# Designing a minibinder against the thioesterase YigI

The surface covered by this 70-residue minibinder includes the target's extended N-terminal segment, parts of two helices and several neighboring loops. The target is YigI, a medium/long-chain acyl-CoA thioesterase from Actinomycetes.

Target sequence: MPETLLPRADEVERLILASPFHRWLGLRVTALSERSITVQAPWREEFVSDPGRGTAHGGVLAAMADLAADWALVGTIGRAVPTVDLRVDYLRPARPGPLTAVGTVVKPGRQVSVSEAVVTGADGKVVAVGRGTFLSAVEGASR

Starting binder: SLQILEVEARSEKHKEAIKKIALKRGLRFTVWKGPASPDNKNAENGEADYVNIFVESEDIPSLEAEIAAQ

Backbone model:
Amino acid sequence: MPETLLPRADEVERLILASPFHRWLGLRVTALSERSITVQAPWREEFVSDPGRGTAHGGVLAAMADLAADWALVGTIGRAVPTVDLRVDYLRPARPGPLTAVGTVVKPGRQVSVSEAVVTGADGKVVAVGRGTFLSAVEGASR
Amino acid sequence: SLQILEVEARSEKHKEAIKKIALKRGLRFTVWKGPASPDNKNAENGEADYVNIFVESEDIPSLEAEIAAQ
Repeated sequence: MPETLLPRADEVERLILASPFHRWLGLRVTALSERSITVQAPWREEFVSDPGRGTAHGGVLAAMADLAADWALVGTIGRAVPTVDLRVDYLRPARPGPLTAVGTVVKPGRQVSVSEAVVTGADGKVVAVGRGTFLSAVEGASR
Repeated sequence: SLQILEVEARSEKHKEAIKKIALKRGLRFTVWKGPASPDNKNAENGEADYVNIFVESEDIPSLEAEIAAQ
């Protein structure tokens, strides 16, 4: 009997898309492992921060980093958990085209977990990286 | 919609029974440690295993009933 039977990427996508914000982003889950997730958002004109350059708002890149780092834990913990903190480094402008975020568990912990994310643009170049801590603690036996 | 049902296991035997029920229903699950309920007499160091089952919301009542029969 396996200790874990990992959910499929399409199942996690359905869970992620319960959020109206994630549906607005058009998120797809393209890969899932016990300690990682890959998500993609199609480009939206609403992502633009500087109309002259047409590049993505840092808030969108931060949202992609946050959700990827957070949902990377689903294969380990079996639930999405609240973000405690997140630091994002913005490395390149993100030009129009699909955004991809890979979240990876750095350290699963019973109380707090550490995960990181890499956000890439359509050209495959890294536009942002993030690292955060997430509240892993299971609230007592309820729900 | 698809949801996650968190189920506290009260023993190793109970954990395996929950996992078997999930498997019989074709459901996916993870196991994660967390704080034990105060009435869990079998807890070690105040912790228990939780079986987190990925299940359609409409199936939760019947799944909970089957688990409770253990």

All structures and changes in binding here come from prediction, not measurement. Each mutant is made from the best design so far and compared with it, and a mutation is carried forward only where stated.

## T30N

The binder's Thr30, in strand 2, rests against target Thr4 and Gly78 and hydrogen-bonds to the backbone of Ile77 and Gly78. What does asparagine do here?

It is predicted to weaken binding greatly. Asn30 bonds to the target's Gly75 backbone and touches Ile77 and Gly78, but leaves Thr4, while binder Trp32 loses target Pro108. Threonine's compact, branched shape probably fits this spot better.

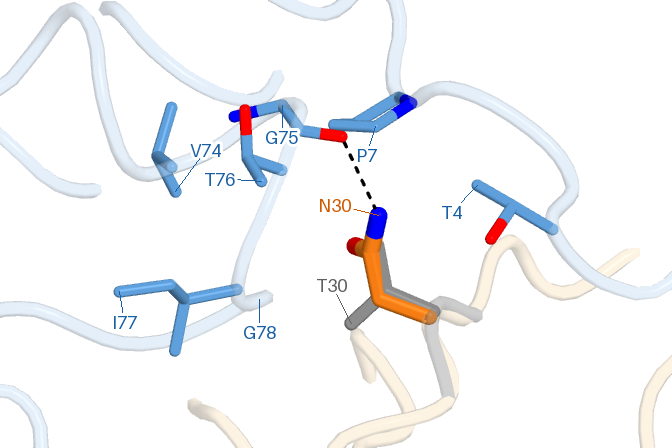
T30N, with the old side chain in gray, the new one in orange and target residues, including Thr4, Gly75, Ile77 and Gly78, in blue. Here and below, any dashes link polar atoms that lie close in one sampled model; a bond that most other predictions lack is treated as absent in the text.

## E64Y

Glu64, in the binder's second helix, has no lasting contact with the target. Does a tyrosine there matter?

Predicted binding is essentially unchanged. Tyr64 finds no steady partner either, suggesting that the position lies outside the working interface.

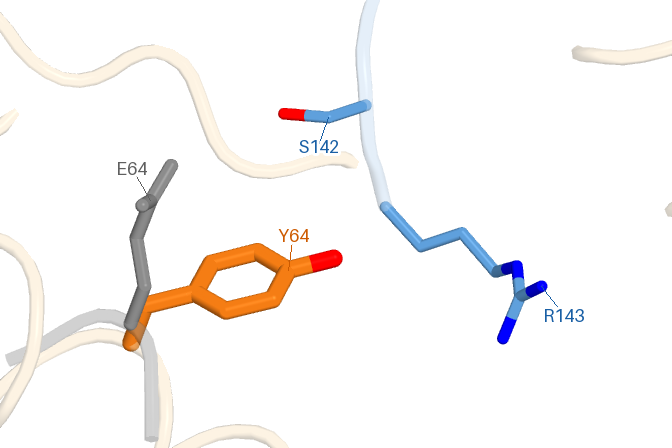
E64Y, with target Ser142 and Arg143.

## E16K

Binder Glu16, in helix 1, lies near the target's Glu3, another negative charge. What follows from reversing its charge?

The mutant comes out about level in the prediction. Lys16 only grazes target Met1 and forms no salt bridge, and the original repulsion seems to cost little.

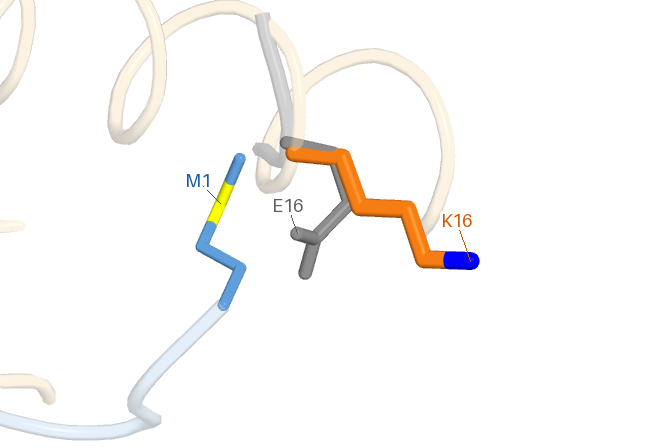
E16K, with target Met1.

## R28Y

From a binder loop, Arg28 lies along target Leu5, Leu6 and Pro7 and hydrogen-bonds to the Leu6 backbone, close to the like-charged Arg8. How does tyrosine fare?

It comes out far behind in the prediction, and the binder cannot be placed reliably. Arginine's flexible reach and hydrogen bond may matter more than the nearby repulsion.

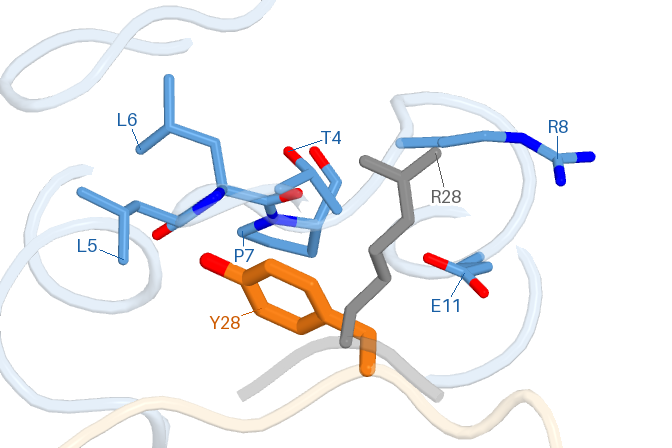
R28Y, with target Leu5, Leu6, Pro7 and Arg8.

## E47D

Glu47, in binder strand 3, leans on target Arg110 and forms a salt bridge with it. What happens when the acid is one carbon shorter?

The change is computed to be roughly neutral. Asp47 gives up the packing but retains the salt bridge, so side-chain length appears unimportant here.

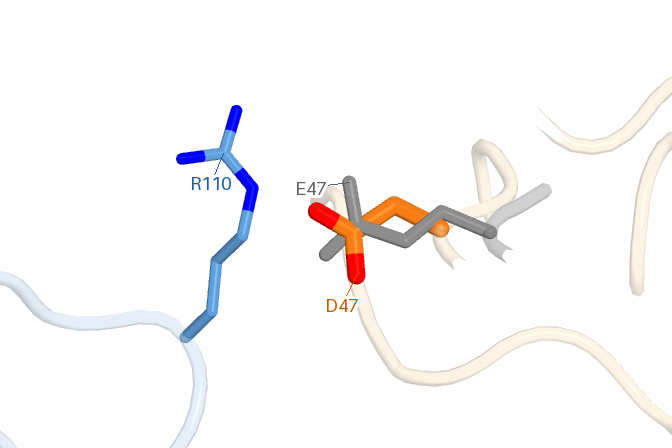
E47D, with target Arg110.

## D49Y

The binder's Asp49, also in strand 3, sits near the negative charge of target Glu3. What is the effect of tyrosine?

It is predicted to strengthen binding, and this mutant becomes the best design so far. Tyr49 itself makes no steady target contact, but binder Val31 gains a backbone hydrogen bond to target Thr4. Binder Trp32 trades target Pro108 and Gly109 for Arg110 and Ser136, and binder Pro35 leaves target Val138. The benefit may come from relieved repulsion, from this resettling, or from both.

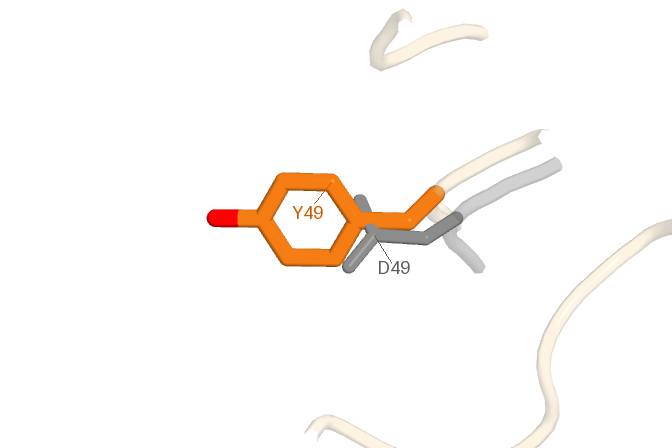
D49Y, with no target residue near enough to be drawn.

## K19D

In binder helix 1, Lys19 touches target Met1 and Glu3, hydrogen-bonds to the Pro2 backbone and forms a salt bridge with Glu3. With D49Y now in place, how does aspartate compare?

Predicted binding is much weaker. Asp19 merely brushes target Pro2, and binder Phe29 and Asn52 each lose a contact too. A short acid presumably can neither reach as lysine does nor pair with the target's Glu3.

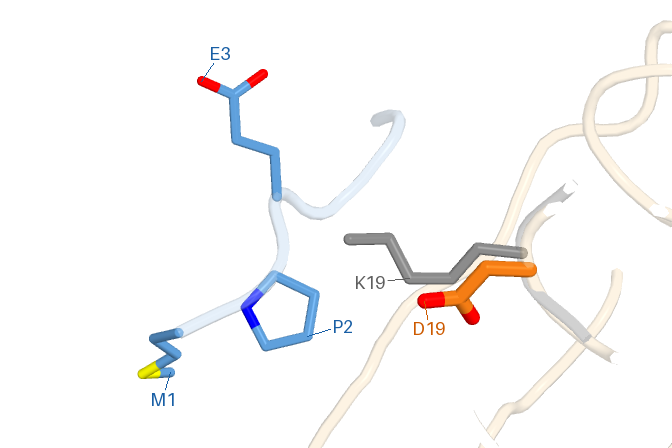
K19D, with target Met1, Pro2 and Glu3.

## F29W

Binder Phe29, in strand 2, packs against target Thr4 and Leu5 and pairs with Leu5 backbone to backbone. What does a larger ring bring?

It is expected to make little difference. Trp29 holds on to target Leu5, exchanges Thr4 for Met1 and bonds to the Glu3 backbone. Contacts shift at binder Trp32 and Asn52 as well, and the gains and losses may simply cancel.

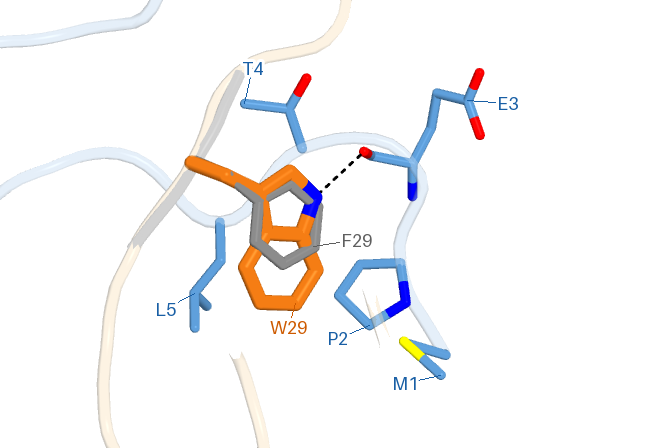
F29W, with target Met1 through Leu5.

## E47Y

The binder's Glu47 meets target Arg110 through both packing and charge. What if it becomes an uncharged aromatic residue?

Predicted binding stays about the same. Tyr47 lies against target Arg110 without a salt bridge, binder Lys33 also reaches that arginine, and binder Trp32 loses target Ser136. The charge pair appears dispensable.

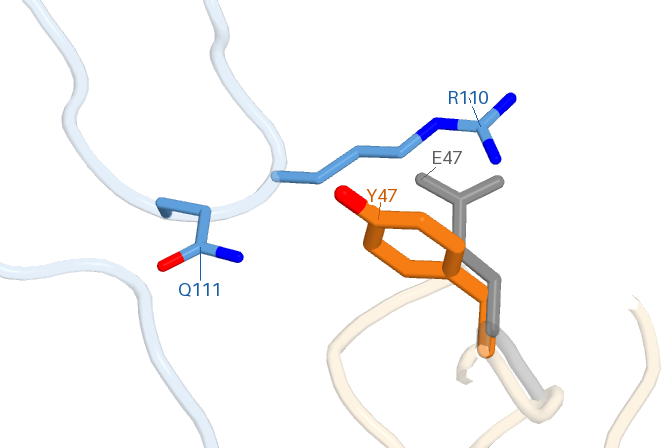
E47Y, with target Arg110 and Gln111.

## K19Y

Binder Lys19 engages the target's Met1, Pro2 and Glu3 together. Can tyrosine take its place?

The mutation is expected to hurt. Tyr19 packs against target Glu3 but has neither the salt bridge nor the hydrogen bond, and binder Lys20 loses target Met1. The penalty is milder than with aspartate, plausibly because the ring preserves some packing and adds no negative charge.

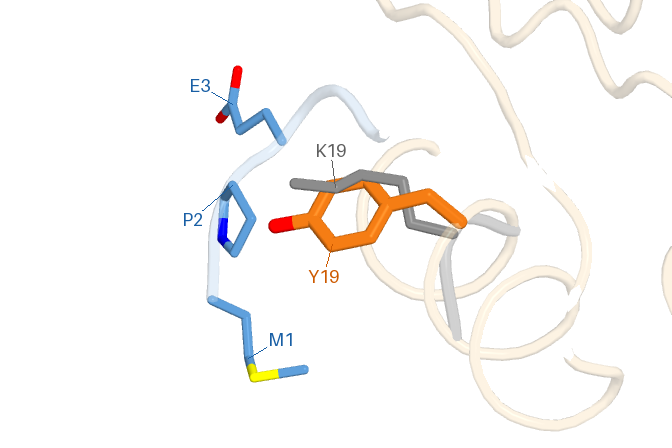
K19Y, with target Met1, Pro2 and Glu3.

## I4E

Ile4, in binder strand 1, sits against target Leu15 and Arg79. How does glutamate do beside this mix of nonpolar and positive neighbors?

It is computed to be highly unfavorable, and no dependable binding arrangement emerges. A likely cause is the cost of pressing a charge against the target's Leu15 in place of a hydrophobic contact.

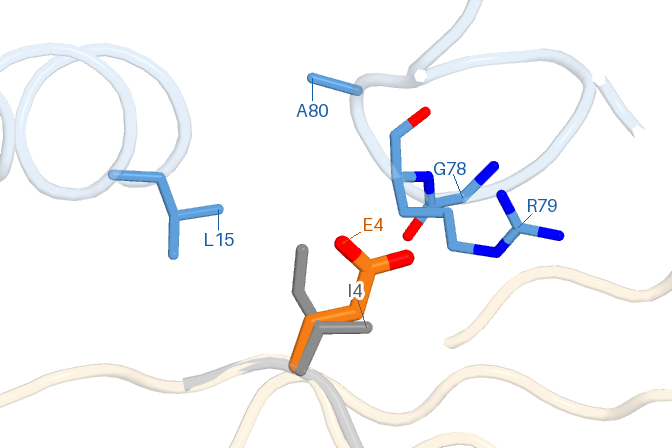
I4E laid onto the earlier design's pose, with target Leu15, Gly78, Arg79 and Ala80.

## F29V

Binder Phe29 covers target Thr4 and Leu5 while its backbone bonds to Leu5. What comes of valine, a smaller residue common in strands?

It is predicted to weaken binding sharply. Val29 keeps the backbone bond but none of the packing. Although binder Leu23 and Trp32 gain contacts, binder Lys19 and Lys20 both let go of target Met1. Since tryptophan is tolerated, a large ring probably helps seat the target's N-terminal segment.

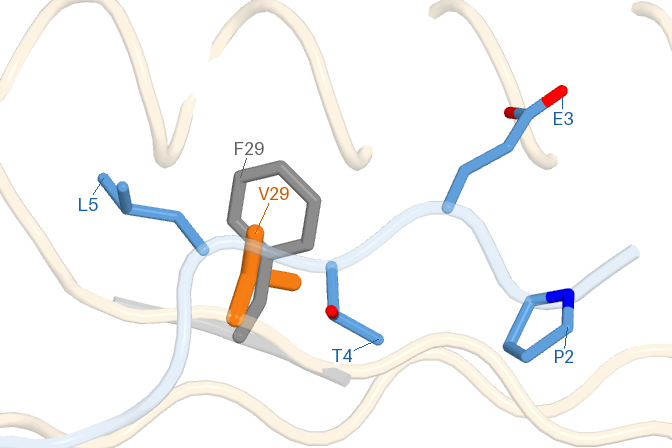
F29V, with target Pro2 through Leu5.

## K15M

Lys15, in binder helix 1, forms another salt bridge with target Glu3. How does methionine, similarly long but uncharged, compare?

It comes out behind in the prediction. Met15 touches target Pro2 instead, and binder Trp32 loses target Arg110 and Ser136. The new nonpolar contact apparently does not repay the lost charge pair.

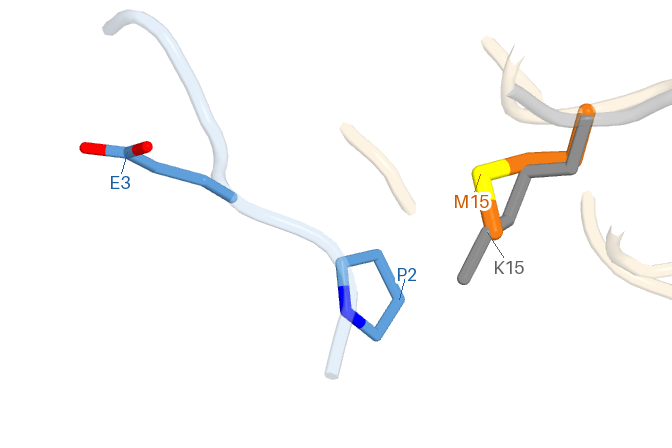
K15M, with target Pro2 and Glu3.

## L2W

The binder's Leu2, in strand 1, rests on Glu11 and Leu15 of a target helix. What does tryptophan do there?

It is expected to hurt considerably. Trp2 keeps both target partners, adds Arg14 and hydrogen-bonds to the Glu11 backbone, so the contacts do not explain the result. The bulky ring may be hard to accommodate.

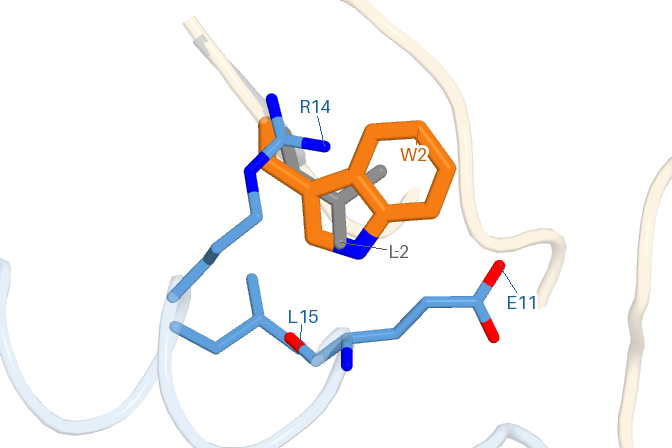
L2W, with target Glu11, Arg14 and Leu15.

## W32Y

Binder Trp32, in strand 2, spans target Thr76, Ile77, Arg110 and Ser136. How does a different aromatic residue fare?

Predicted binding is far weaker. Tyr32 keeps only Ile77 of those target partners, while touching Val138 and hydrogen-bonding to Arg79. Tryptophan's broader double ring seems better able to bridge the helix and its adjoining loops.

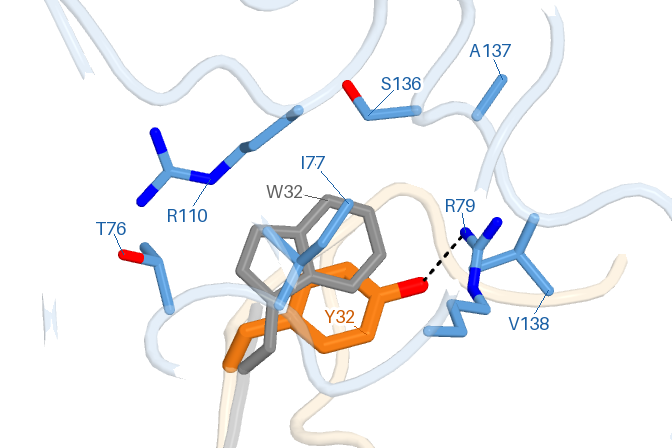
W32Y, with target Thr76, Ile77, Arg79, Rg110's neighbor-free view omitted.

## T30Y

Binder Thr30 lies between target Thr4 and the backbone of Ile77 and Gly78. What happens if its hydroxyl is carried on a large ring?

The mutant comes out far behind in the prediction, with no trustworthy placement on the target. The space is probably too tight for tyrosine.

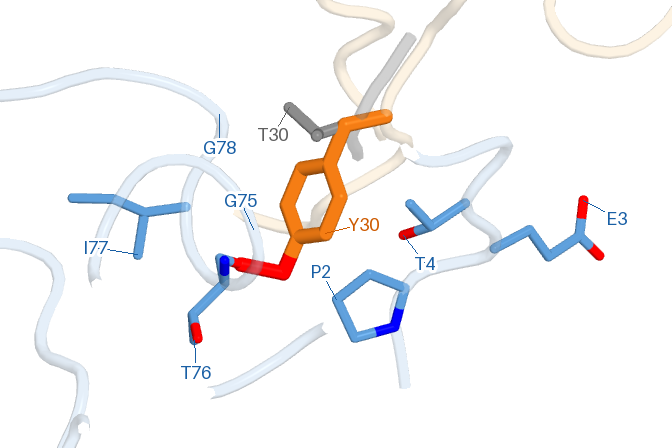
T30Y, with target Pro2 through Thr4 and Gly75 through Gly78.

## T30V

The binder's Thr30 hydrogen-bonds to the backbone of target Ile77 and Gly78 and also touches Thr4. What results from valine, which replaces the hydroxyl with a methyl group?

The mutation is computed to be favorable and is kept. Val30 lacks those hydrogen bonds but nestles against target Thr4, Gly75, Thr76, Ile77 and Gly78, while binder Asn52 loses its bond to Gly78. Together with the asparagine and tyrosine mutants, this suggests that a small, branched shape matters more here than hydrogen bonding.

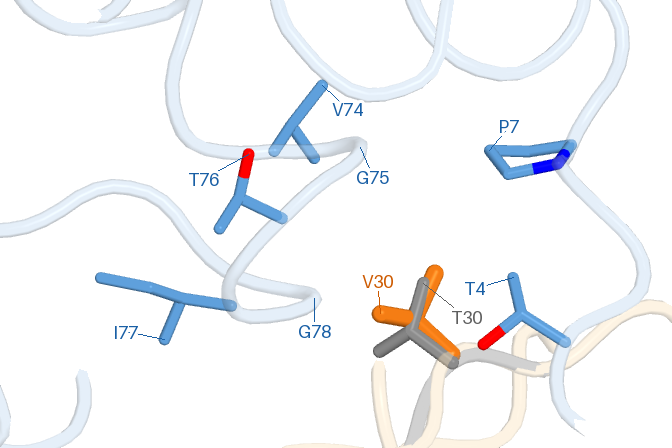
T30V, with target Thr4, Pro7 and Val74 through Gly78.

## The final design

The best design overall carries D49Y and T30V. Its predicted binding is much stronger than that of the starting binder, and its interface is modelled with confidence.

Final binder: SLQILEVEARSEKHKEAIKKIALKRGLRFVVWKGPASPDNKNAENGEAYYVNIFVESEDIPSLEAEIAAQ

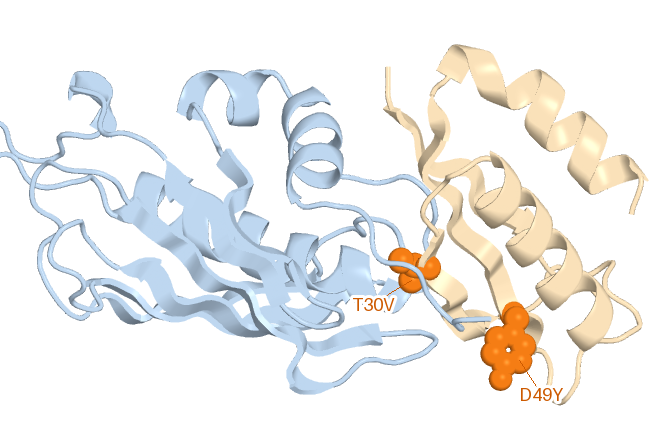
The whole complex, with the target in pale blue, the binder in pale orange and binder Val30 and Tyr49 as orange spheres.

## What this target wants from a binder

The predictions favor a binder whose second strand fits closely between the target's N-terminal segment and the helix ending at Ile77. On the binder, that means a large aromatic residue at 29, a small, branched, preferably nonpolar one at 30, and tryptophan at 32. They also favor binder Leu2 and Ile4 against target Leu15, and binder Arg28 along target Leu5 to Pro7.

Around the target's Glu3, the predictions prefer lysines at binder positions 15 and 19, and uncharged tyrosine over aspartate at 49. Binder positions 16, 47 and 64 tolerate the substitutions tried.

The changes they disfavor are an acid at binder position 4 or 19, loss of either lysine, a bulky ring at 2, 28 or 30, asparagine at 30, and a smaller side chain at 29 or 32.